Reading a nanobody interface through its substitutions

The target is glutathione peroxidase from Rheinheimera.

Target sequence: MNDTVKNDTARPELPDRLSVNPRSKHYVAAIFEHDIGIKLNGKERFDVEEYCISEGWVKVAAAKALDRRGQPLLMTLKGTVEAFYR

Starting nanobody, numbered sequentially along the chain: QVQLQESGGGLVQAGGSLRLSCVASGRDASIYYLVWFRQAPGKERKFVAAIGRMVIHYAESVKGRFTISRDNAKNTVHLQMNSLKPEDTAVYYCHSSDVLLDEEYWGKGTQVTVSS

Predicted complex (target, then binder):
């Protein structure tokens, strides 16, 4: 057996809550080295900025709603959340 | 509101390449995610590829041949299509939406024709 698979098997367990924002305490850089998918109520979404499985929500960016600093406002959508590696 | 415009389609021989672009414009328009669909005559629209800030995903039929990418500075998403096959012939649409406004945005489409 070769020791060459270290990088191929080192996928962190997907957390209960994950954010794309590097300033968030829910940001986990190692996860974004892999392809993940997010479903809300059984339907895959591609606009998720943050999710929480136990609380049952995703946050998505509103295209035309910005805060005072020009950053997107996030909308919370409730439902059954699944996160997975592809 | 948000306007999407595709470009880069055309006629190409099998094995060739095309690069599609989708530009978002309008007051305060931003691309946080975008989905490419394609539609052959008489068929339903089919998913091709998606890019968001958390996810990138490809339809199985295009994996390894197509690459989606985003240029935030130009508010543009690209679809690089390599090793094109006749079955890739379709009108290609870009799509996004705004959950707050409950609106969907579609481009007018760009024709891709792959001859044998």
């Amino acid at each position: 057996m070769n020791d060459t698979v270290k990088n191929d098997t080192a996928r962190p367990e997907l957390p209960d809550r994950l954010s794309v924002n590097p300033r968030s305490k829910h940001y986990v850089a190692a996860i974004f080295e892999h392809d993940i998918g997010i479903k809300l109520n059984g339907k895959e979404r591609f606009d998720v900025e943050e999710y929480c499985i136990s609380e049952g929500w995703v946050k998505v960016a509103a295209a035309k709603a910005l805060d005072r600093r020009g950053q997107p406002l996030l909308m919370t959508l409730k439902g059954t959340v699944e996160a997975f590696y592809r | 509101q948000v306007q999407l415009q595709e470009s880069g389609g055309g006629l190409v021989q099998a094995g060739g390449s095309l690069r599609l672009s989708c530009v978002a414009s309008g007051r305060d328009a931003s691309i946080y995610y975008l989905v490419w669909f394609r539609q052959a005559p008489g068929k339903e629209r089919k998913f091709v590829a998606a890019i968001g800030r958390m996810v990138i995903h490809y339809a199985e039929s295009v994996k390894g041949r197509f690459t989606i990418s985003r240029d935030n500075a130009k508010n543009t998403v690209h679809l690089q299509m390599n090793s094109l096959k006749p079955e890739d012939t379709a009108v290609y649409y870009c799509h996004s939406s705004d959950v707050l406004l409950d609106e969907e945005y579609w481009g007018k489409g760009t024709q891709v024709t792959v001859s044998s």

The structures and binding changes described here are a computational model's predictions, not laboratory observations.

Q: What happens when the binder's histidine 57 goes to aspartate in CDR2, and serine 97 to asparagine in CDR3?

A: The predicted effect is positive, and both substitutions enter the baseline, the best design so far. Asp57 still lies against target Phe46 and turns a hydrogen bond with target Arg86 into a salt bridge, which may outweigh repulsion from the target's nearby Glu44. Binder Ile56 also gains a backbone hydrogen bond with target Ile36. Asn97 makes no lasting contact, but the two substitutions are not tested separately.

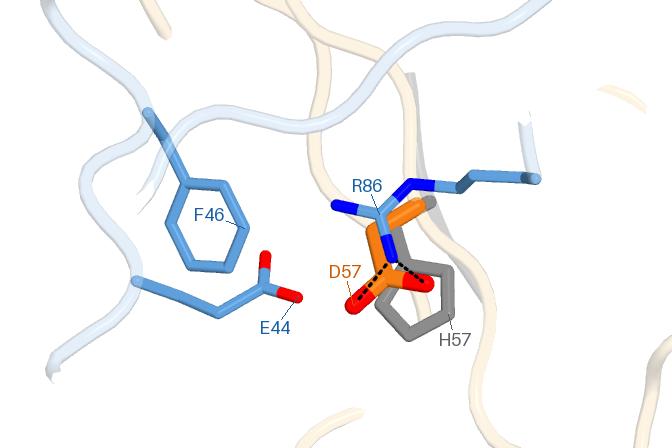
Histidine 57 to aspartate, with the old side chain gray, the new one orange, and target Glu44, Phe46 and Arg86 blue. Throughout, dashed lines are the polar contacts of just the one model drawn; some don't hold up in repeat predictions, and the text doesn't count them.

Q: How does arginine 53 to tyrosine, in the binder's CDR2, compare with the baseline?

A: It is predicted to be strongly deleterious. Arg53 rests on target Val20 and forms a salt bridge with target Glu49. The variant has no reliable modelled pose, plausibly because uncharged tyrosine cannot replace that pairing.

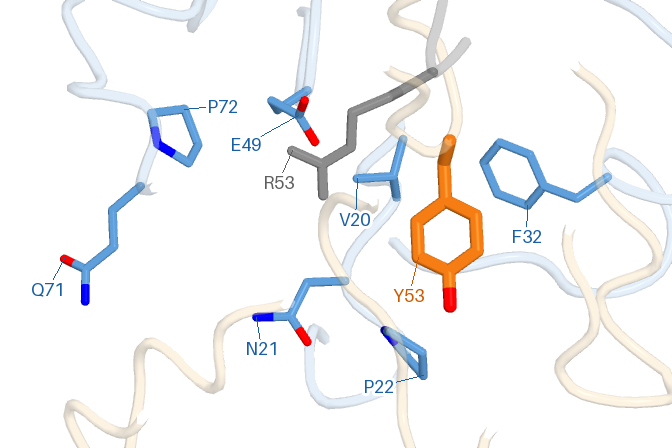
Arginine 53 to tyrosine, near target Val20, Glu49 and Pro72.

Q: What about glutamate 103 to glutamine, in the binder's CDR3?

A: The predicted effect is negative, so glutamate stays. The substitution removes a charge, but neither side chain steadily touches the target, and the contacts do not explain the loss.

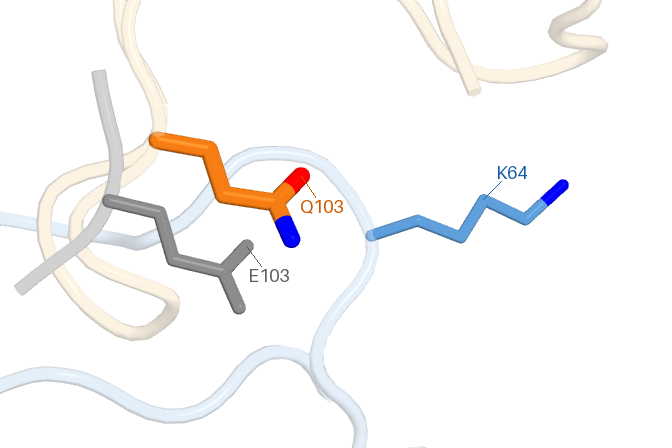
Glutamate 103 to glutamine, shown with target Lys64.

Q: What follows from changing the binder's tyrosine 32 to aspartate in CDR1 and methionine 54 to lysine in CDR2?

A: This step has a large negative predicted effect and leaves the pose uncertain. Tyr32 lies against target Ala61, Ala63, Leu66 and Pro72, while Met54 occupies a largely hydrophobic target pocket that includes Leu18, Val20, Phe32, Ile36 and Ile38. Burying a charge is probably costly at either site, though the blame cannot be divided.

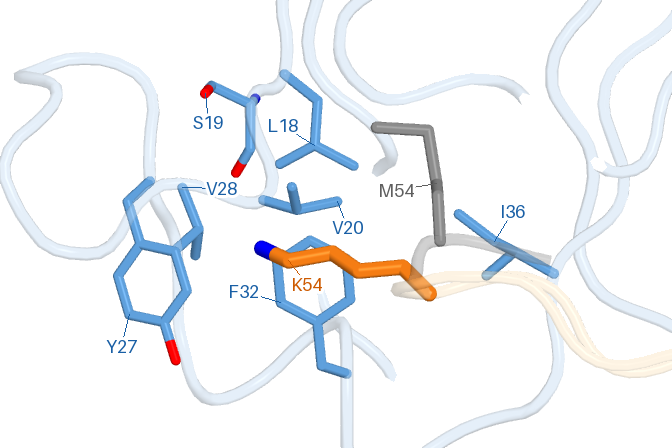
Methionine 54 to lysine, overlaid on the earlier design's pose, among target Leu18, Val20, Phe32 and Ile36.

Q: How does the binder fare with glycine 52 to proline in CDR2 and aspartate 98 to tryptophan in CDR3?

A: The pair is predicted to be highly deleterious, with no dependable placement on the target. Gly52 only grazes target Phe46, and Asp98 rests on target Ala63. Proline may restrict the loop's backbone, or tryptophan may be too bulky.

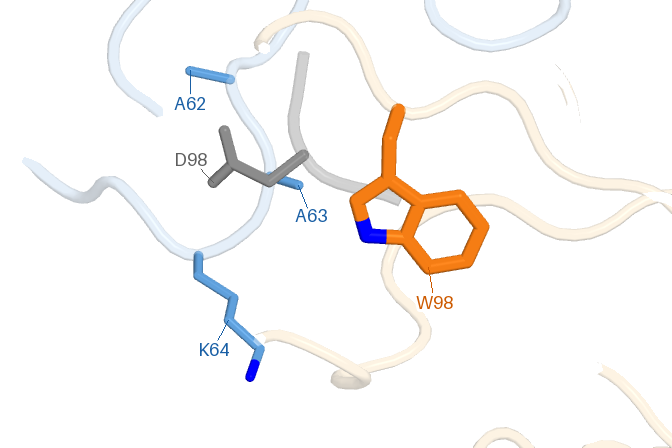
Aspartate 98 to tryptophan, beside target Ala62, Ala63 and Lys64.

Q: What does valine 55 to alanine do in the binder's CDR2?

A: It is predicted to be beneficial and joins the baseline. Valine touches target Gly37, Ile38 and Phe46, whereas alanine keeps only Phe46, and the binder's framework Phe47 loses its own contact with that ring. Lost contacts do not explain a gain, but a smaller side chain may let the loop settle more easily in a tight space.

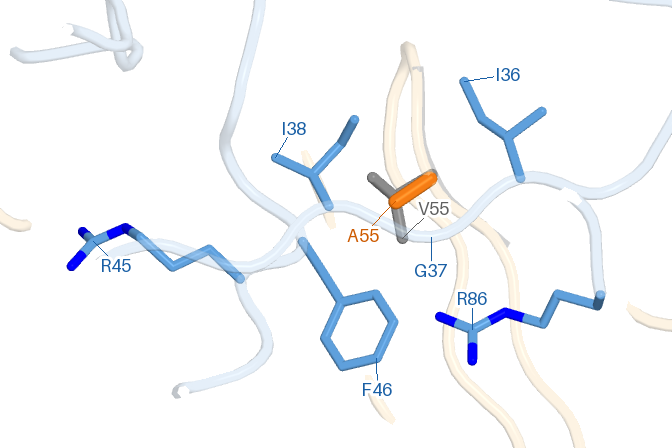
Valine 55 to alanine, near target Gly37, Ile38 and Phe46.

Q: What if the binder's aspartate 28 goes to phenylalanine in CDR1, and isoleucine 56 to glutamate in CDR2?

A: The predicted effect is strongly negative, and no clear pose emerges. Asp28 only brushes target Lys64. Ile56 leans on target Asp35 while its backbone hydrogen-bonds to target Ile36 and Arg86. Glutamate could be repelled by that aspartate, although the phenylalanine may also contribute.

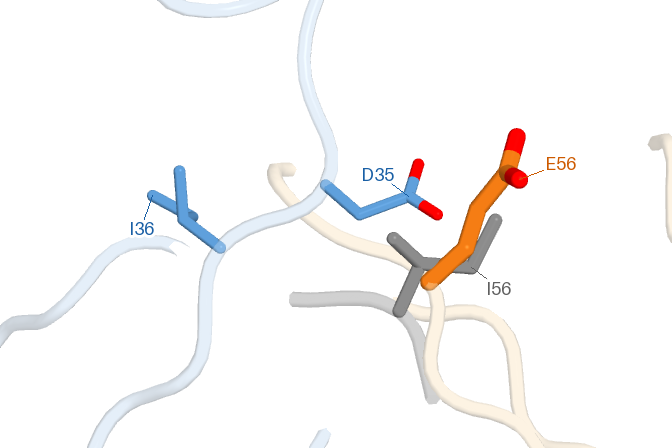
Isoleucine 56 to glutamate, overlaid on the earlier design's pose, beside target Asp35 and Ile36.

Q: How does alanine 55 to methionine, in CDR2, affect the binder?

A: It is predicted to be very deleterious. Ala55 sits against target Phe46, and with methionine the complex cannot be modelled reliably. Alanine outperforming both valine and methionine suggests that there is little room here.

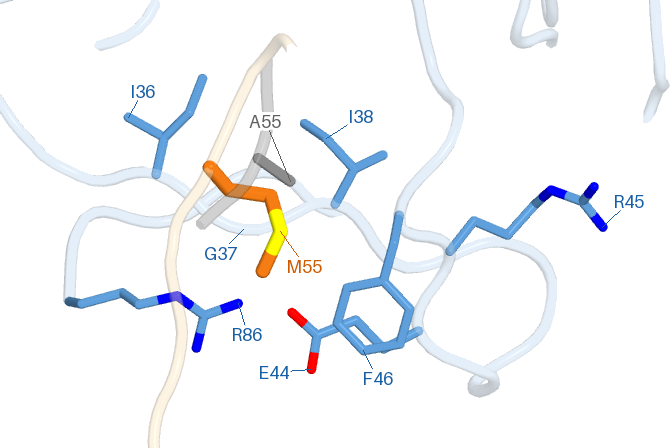
Alanine 55 to methionine, with target Ile38, Phe46 and Arg86.

Q: What comes of tyrosine 33 to isoleucine in the binder's CDR1?

A: A large negative effect is predicted, and the pose becomes doubtful. Tyr33 lies against target Phe46 and Asp47. A shorter, branched side chain probably cannot reproduce the reach and flat surface of its aromatic ring.

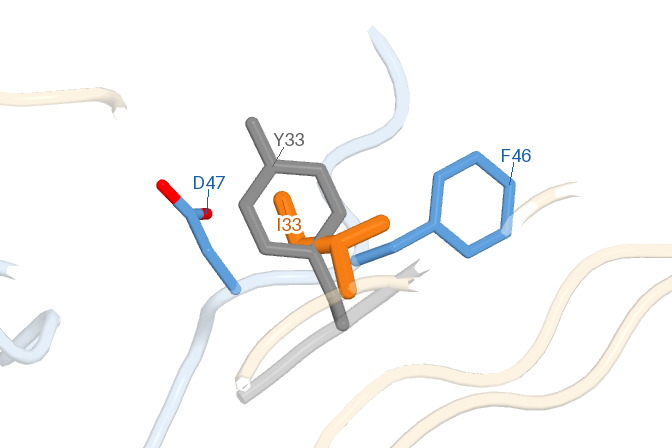
Tyrosine 33 to isoleucine, beside target Phe46 and Asp47.

Q: And aspartate 98 to glutamine, in the binder's CDR3?

A: The predicted effect is strongly negative. Asp98 makes glancing contact with target Ala62 and Lys64, while glutamine holds no stable contact. Binder Tyr33 also loses target Asp47, and binder Val99 loses target Met75. A short acidic side chain near the lysine may help position the loop, which would also fit the earlier step involving tryptophan.

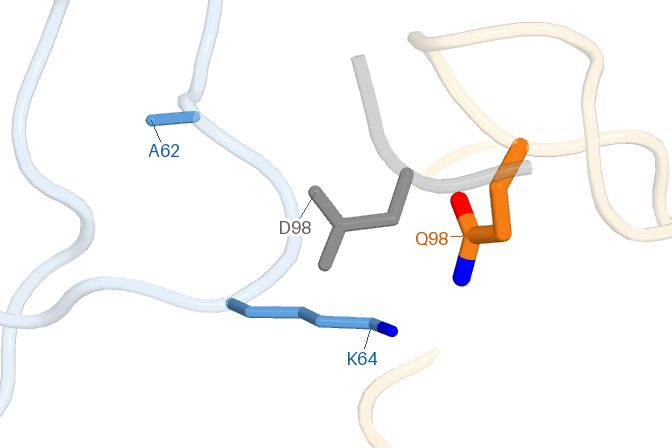
Aspartate 98 to glutamine, near target Ala62 and Lys64.

Q: What happens with isoleucine 56 to phenylalanine and aspartate 57 to tryptophan, both in the binder's CDR2?

A: Together they are predicted to be highly deleterious, yielding no trustworthy pose. Tryptophan cannot keep the salt bridge to target Arg86, and the large rings may disturb the backbone pairing with target Ile36. Either substitution could be responsible.

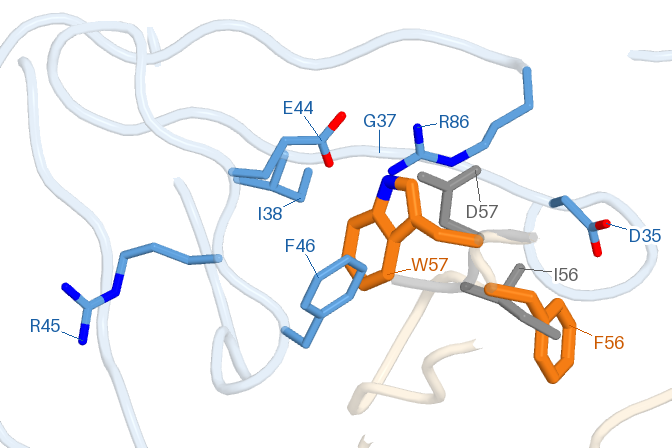
Isoleucine 56 to phenylalanine and aspartate 57 to tryptophan, overlaid on the earlier design's pose, near target Asp35, Phe46 and Arg86.

Q: How does leucine 100 to aspartate, in the binder's CDR3, turn out?

A: Its predicted effect is large and negative, with the binding geometry unresolved. Leu100 nestles against target Ala62 and Met75, nonpolar partners that would probably offer a carboxylate little in return for shedding water.

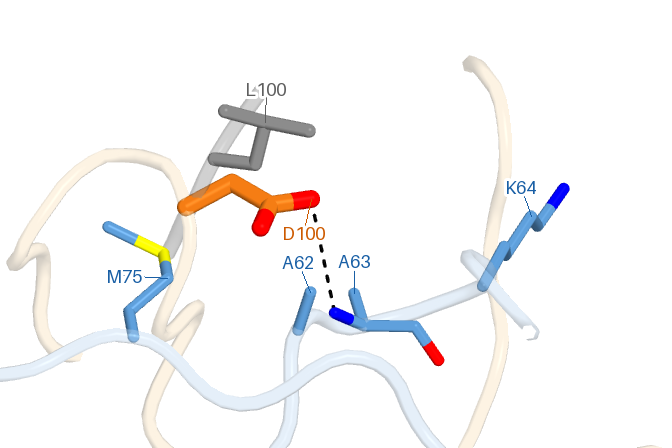
Leucine 100 to aspartate, with target Ala62, Lys64 and Met75.

Q: What about arginine 53 to glycine together with aspartate 57 to arginine, in the binder's CDR2?

A: This step is predicted to be strongly deleterious and gives no convincing pose. It removes the salt-bridge partners of target Glu49 and Arg86, and would put a positive charge beside the latter. Both changes plausibly hurt, in unknown proportions.

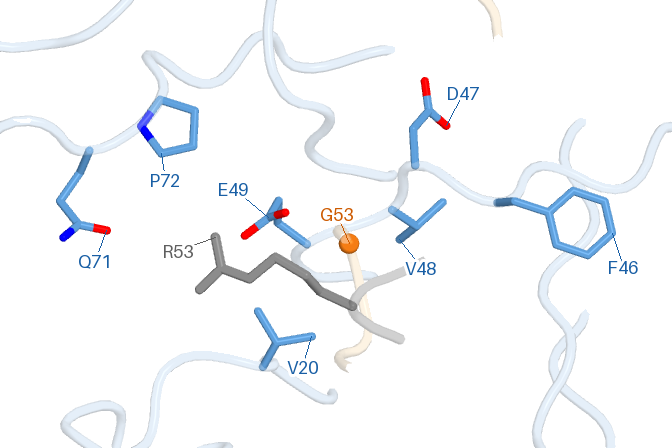
Arginine 53 to glycine, near target Val20, Glu49 and Gln71.

Q: What results from the binder's tyrosine 32 going to leucine in CDR1 and tyrosine 58 to lysine in CDR2?

A: The predicted effect is positive, and both pass into the baseline. Leu32 gives up target Ala61 and Ala63, keeps Pro72 and picks up Leu66, a reasonable match for an aliphatic side chain. Tyr58 hardly reaches target Asp35, and Lys58 has no persistent partner. Elsewhere, binder Ser30 meets target Leu66, and binder Arg53 gains a hydrogen bond to the backbone of target Gly70. The gain may reflect this wider adjustment, and neither substitution can be credited alone.

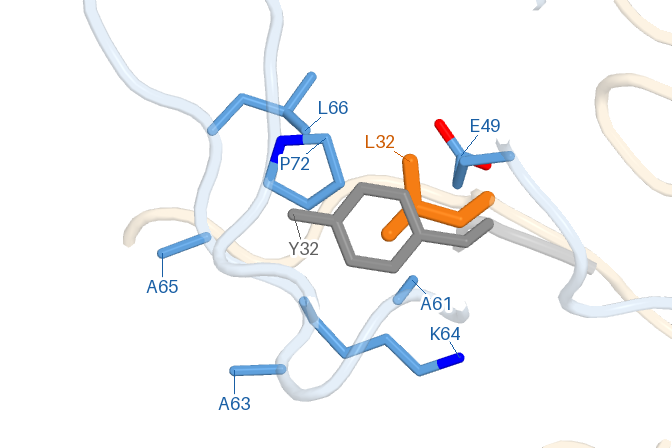
Tyrosine 32 to leucine, among target Ala61, Ala63, Leu66 and Pro72.

Q: How does the binder respond to methionine 54 to leucine in CDR2 and leucine 100 to lysine in CDR3?

A: A strongly deleterious effect is predicted. Leu54 stays in the pocket and touches target Glu49, but loses target Ser19, Ile36, Glu50 and Tyr51. Lys100 still meets target Ala62 but lacks the baseline's backbone hydrogen bond to it. Poorer fit at either site could account for the result.

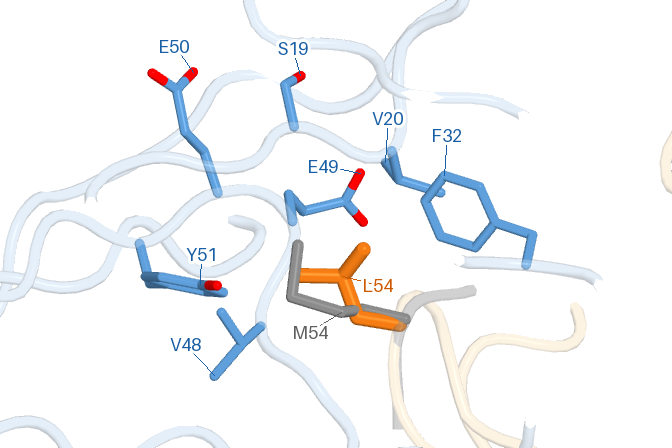
Methionine 54 to leucine, with target Ser19, Val20, Phe32 and Tyr51.

Q: What does methionine 54 to isoleucine do on its own in the binder's CDR2?

A: The predicted effect is strongly negative. Isoleucine loses target Leu18, Ser19, Glu50 and Tyr51, although it gains Glu49 and binder Arg53 adds a backbone hydrogen bond with target Phe46. Hydrophobicity alone seems insufficient: the pocket appears to suit methionine's long, flexible, unbranched chain.

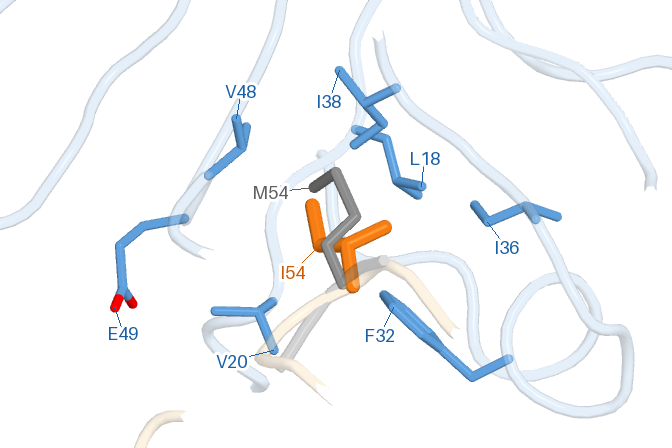
Methionine 54 to isoleucine, among target Leu18, Val20, Phe32 and Ile38.

Q: What if the binder's leucine 32 goes to phenylalanine in CDR1, and isoleucine 56 to methionine in CDR2?

A: The pair is predicted to be roughly neutral, so the baseline stands. Binder Phe32 adds contacts with target Ala61 and Lys64, while binder Arg53 loses its bond to target Gly70. Met56 keeps all of isoleucine's interactions, perhaps because the hydrogen bonds there use the backbone.

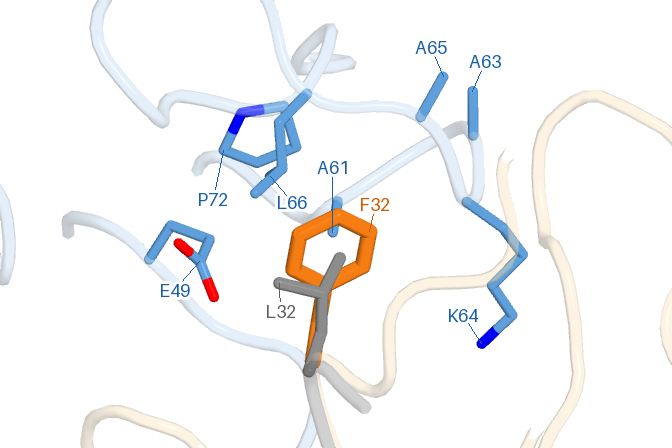
Leucine 32 to phenylalanine, near target Ala61, Lys64, Leu66 and Pro72.

The best design overall carries tyrosine 32 to leucine, valine 55 to alanine, histidine 57 to aspartate, tyrosine 58 to lysine and serine 97 to asparagine. Relative to the start, their combined predicted effect is strongly positive, and the interface is modelled with confidence.

Final sequence: QVQLQESGGGLVQAGGSLRLSCVASGRDASILYLVWFRQAPGKERKFVAAIGRMAIDKAESVKGRFTISRDNAKNTVHLQMNSLKPEDTAVYYCHSNDVLLDEEYWGKGTQVTVSS

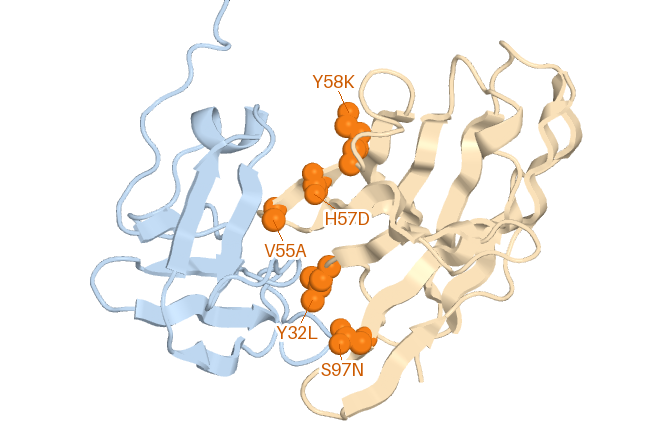
The whole final complex, with the target pale blue, the binder pale orange and side chains that differ from the start as orange spheres.

Against this target, the predictions favor a binder anchored by CDR2. That means methionine at 54 in the hydrophobic pocket, arginine at 53 facing target Glu49, and a small residue at 55 against target Phe46. They also favor designs with aspartate at 57 facing target Arg86, and accept isoleucine or methionine at 56, whose backbone pairs with target Ile36.

In the other loops, the favored designs keep tyrosine at 33 against target Phe46, a hydrophobic side chain at 32 by target Leu66 and Pro72, and aspartate at 98. Binder Val99 and Leu100 cover target Met75 and Ala62, and glutamate is preferred to glutamine at 103 for unclear reasons. The predictions argue against branching at 54, bulk at 55, charge at 100 and loss of the salt bridge at 53. On the weaker evidence of paired substitutions, they also discourage charge at 32, 54 or 56 and large aromatic rings at 56 and 57.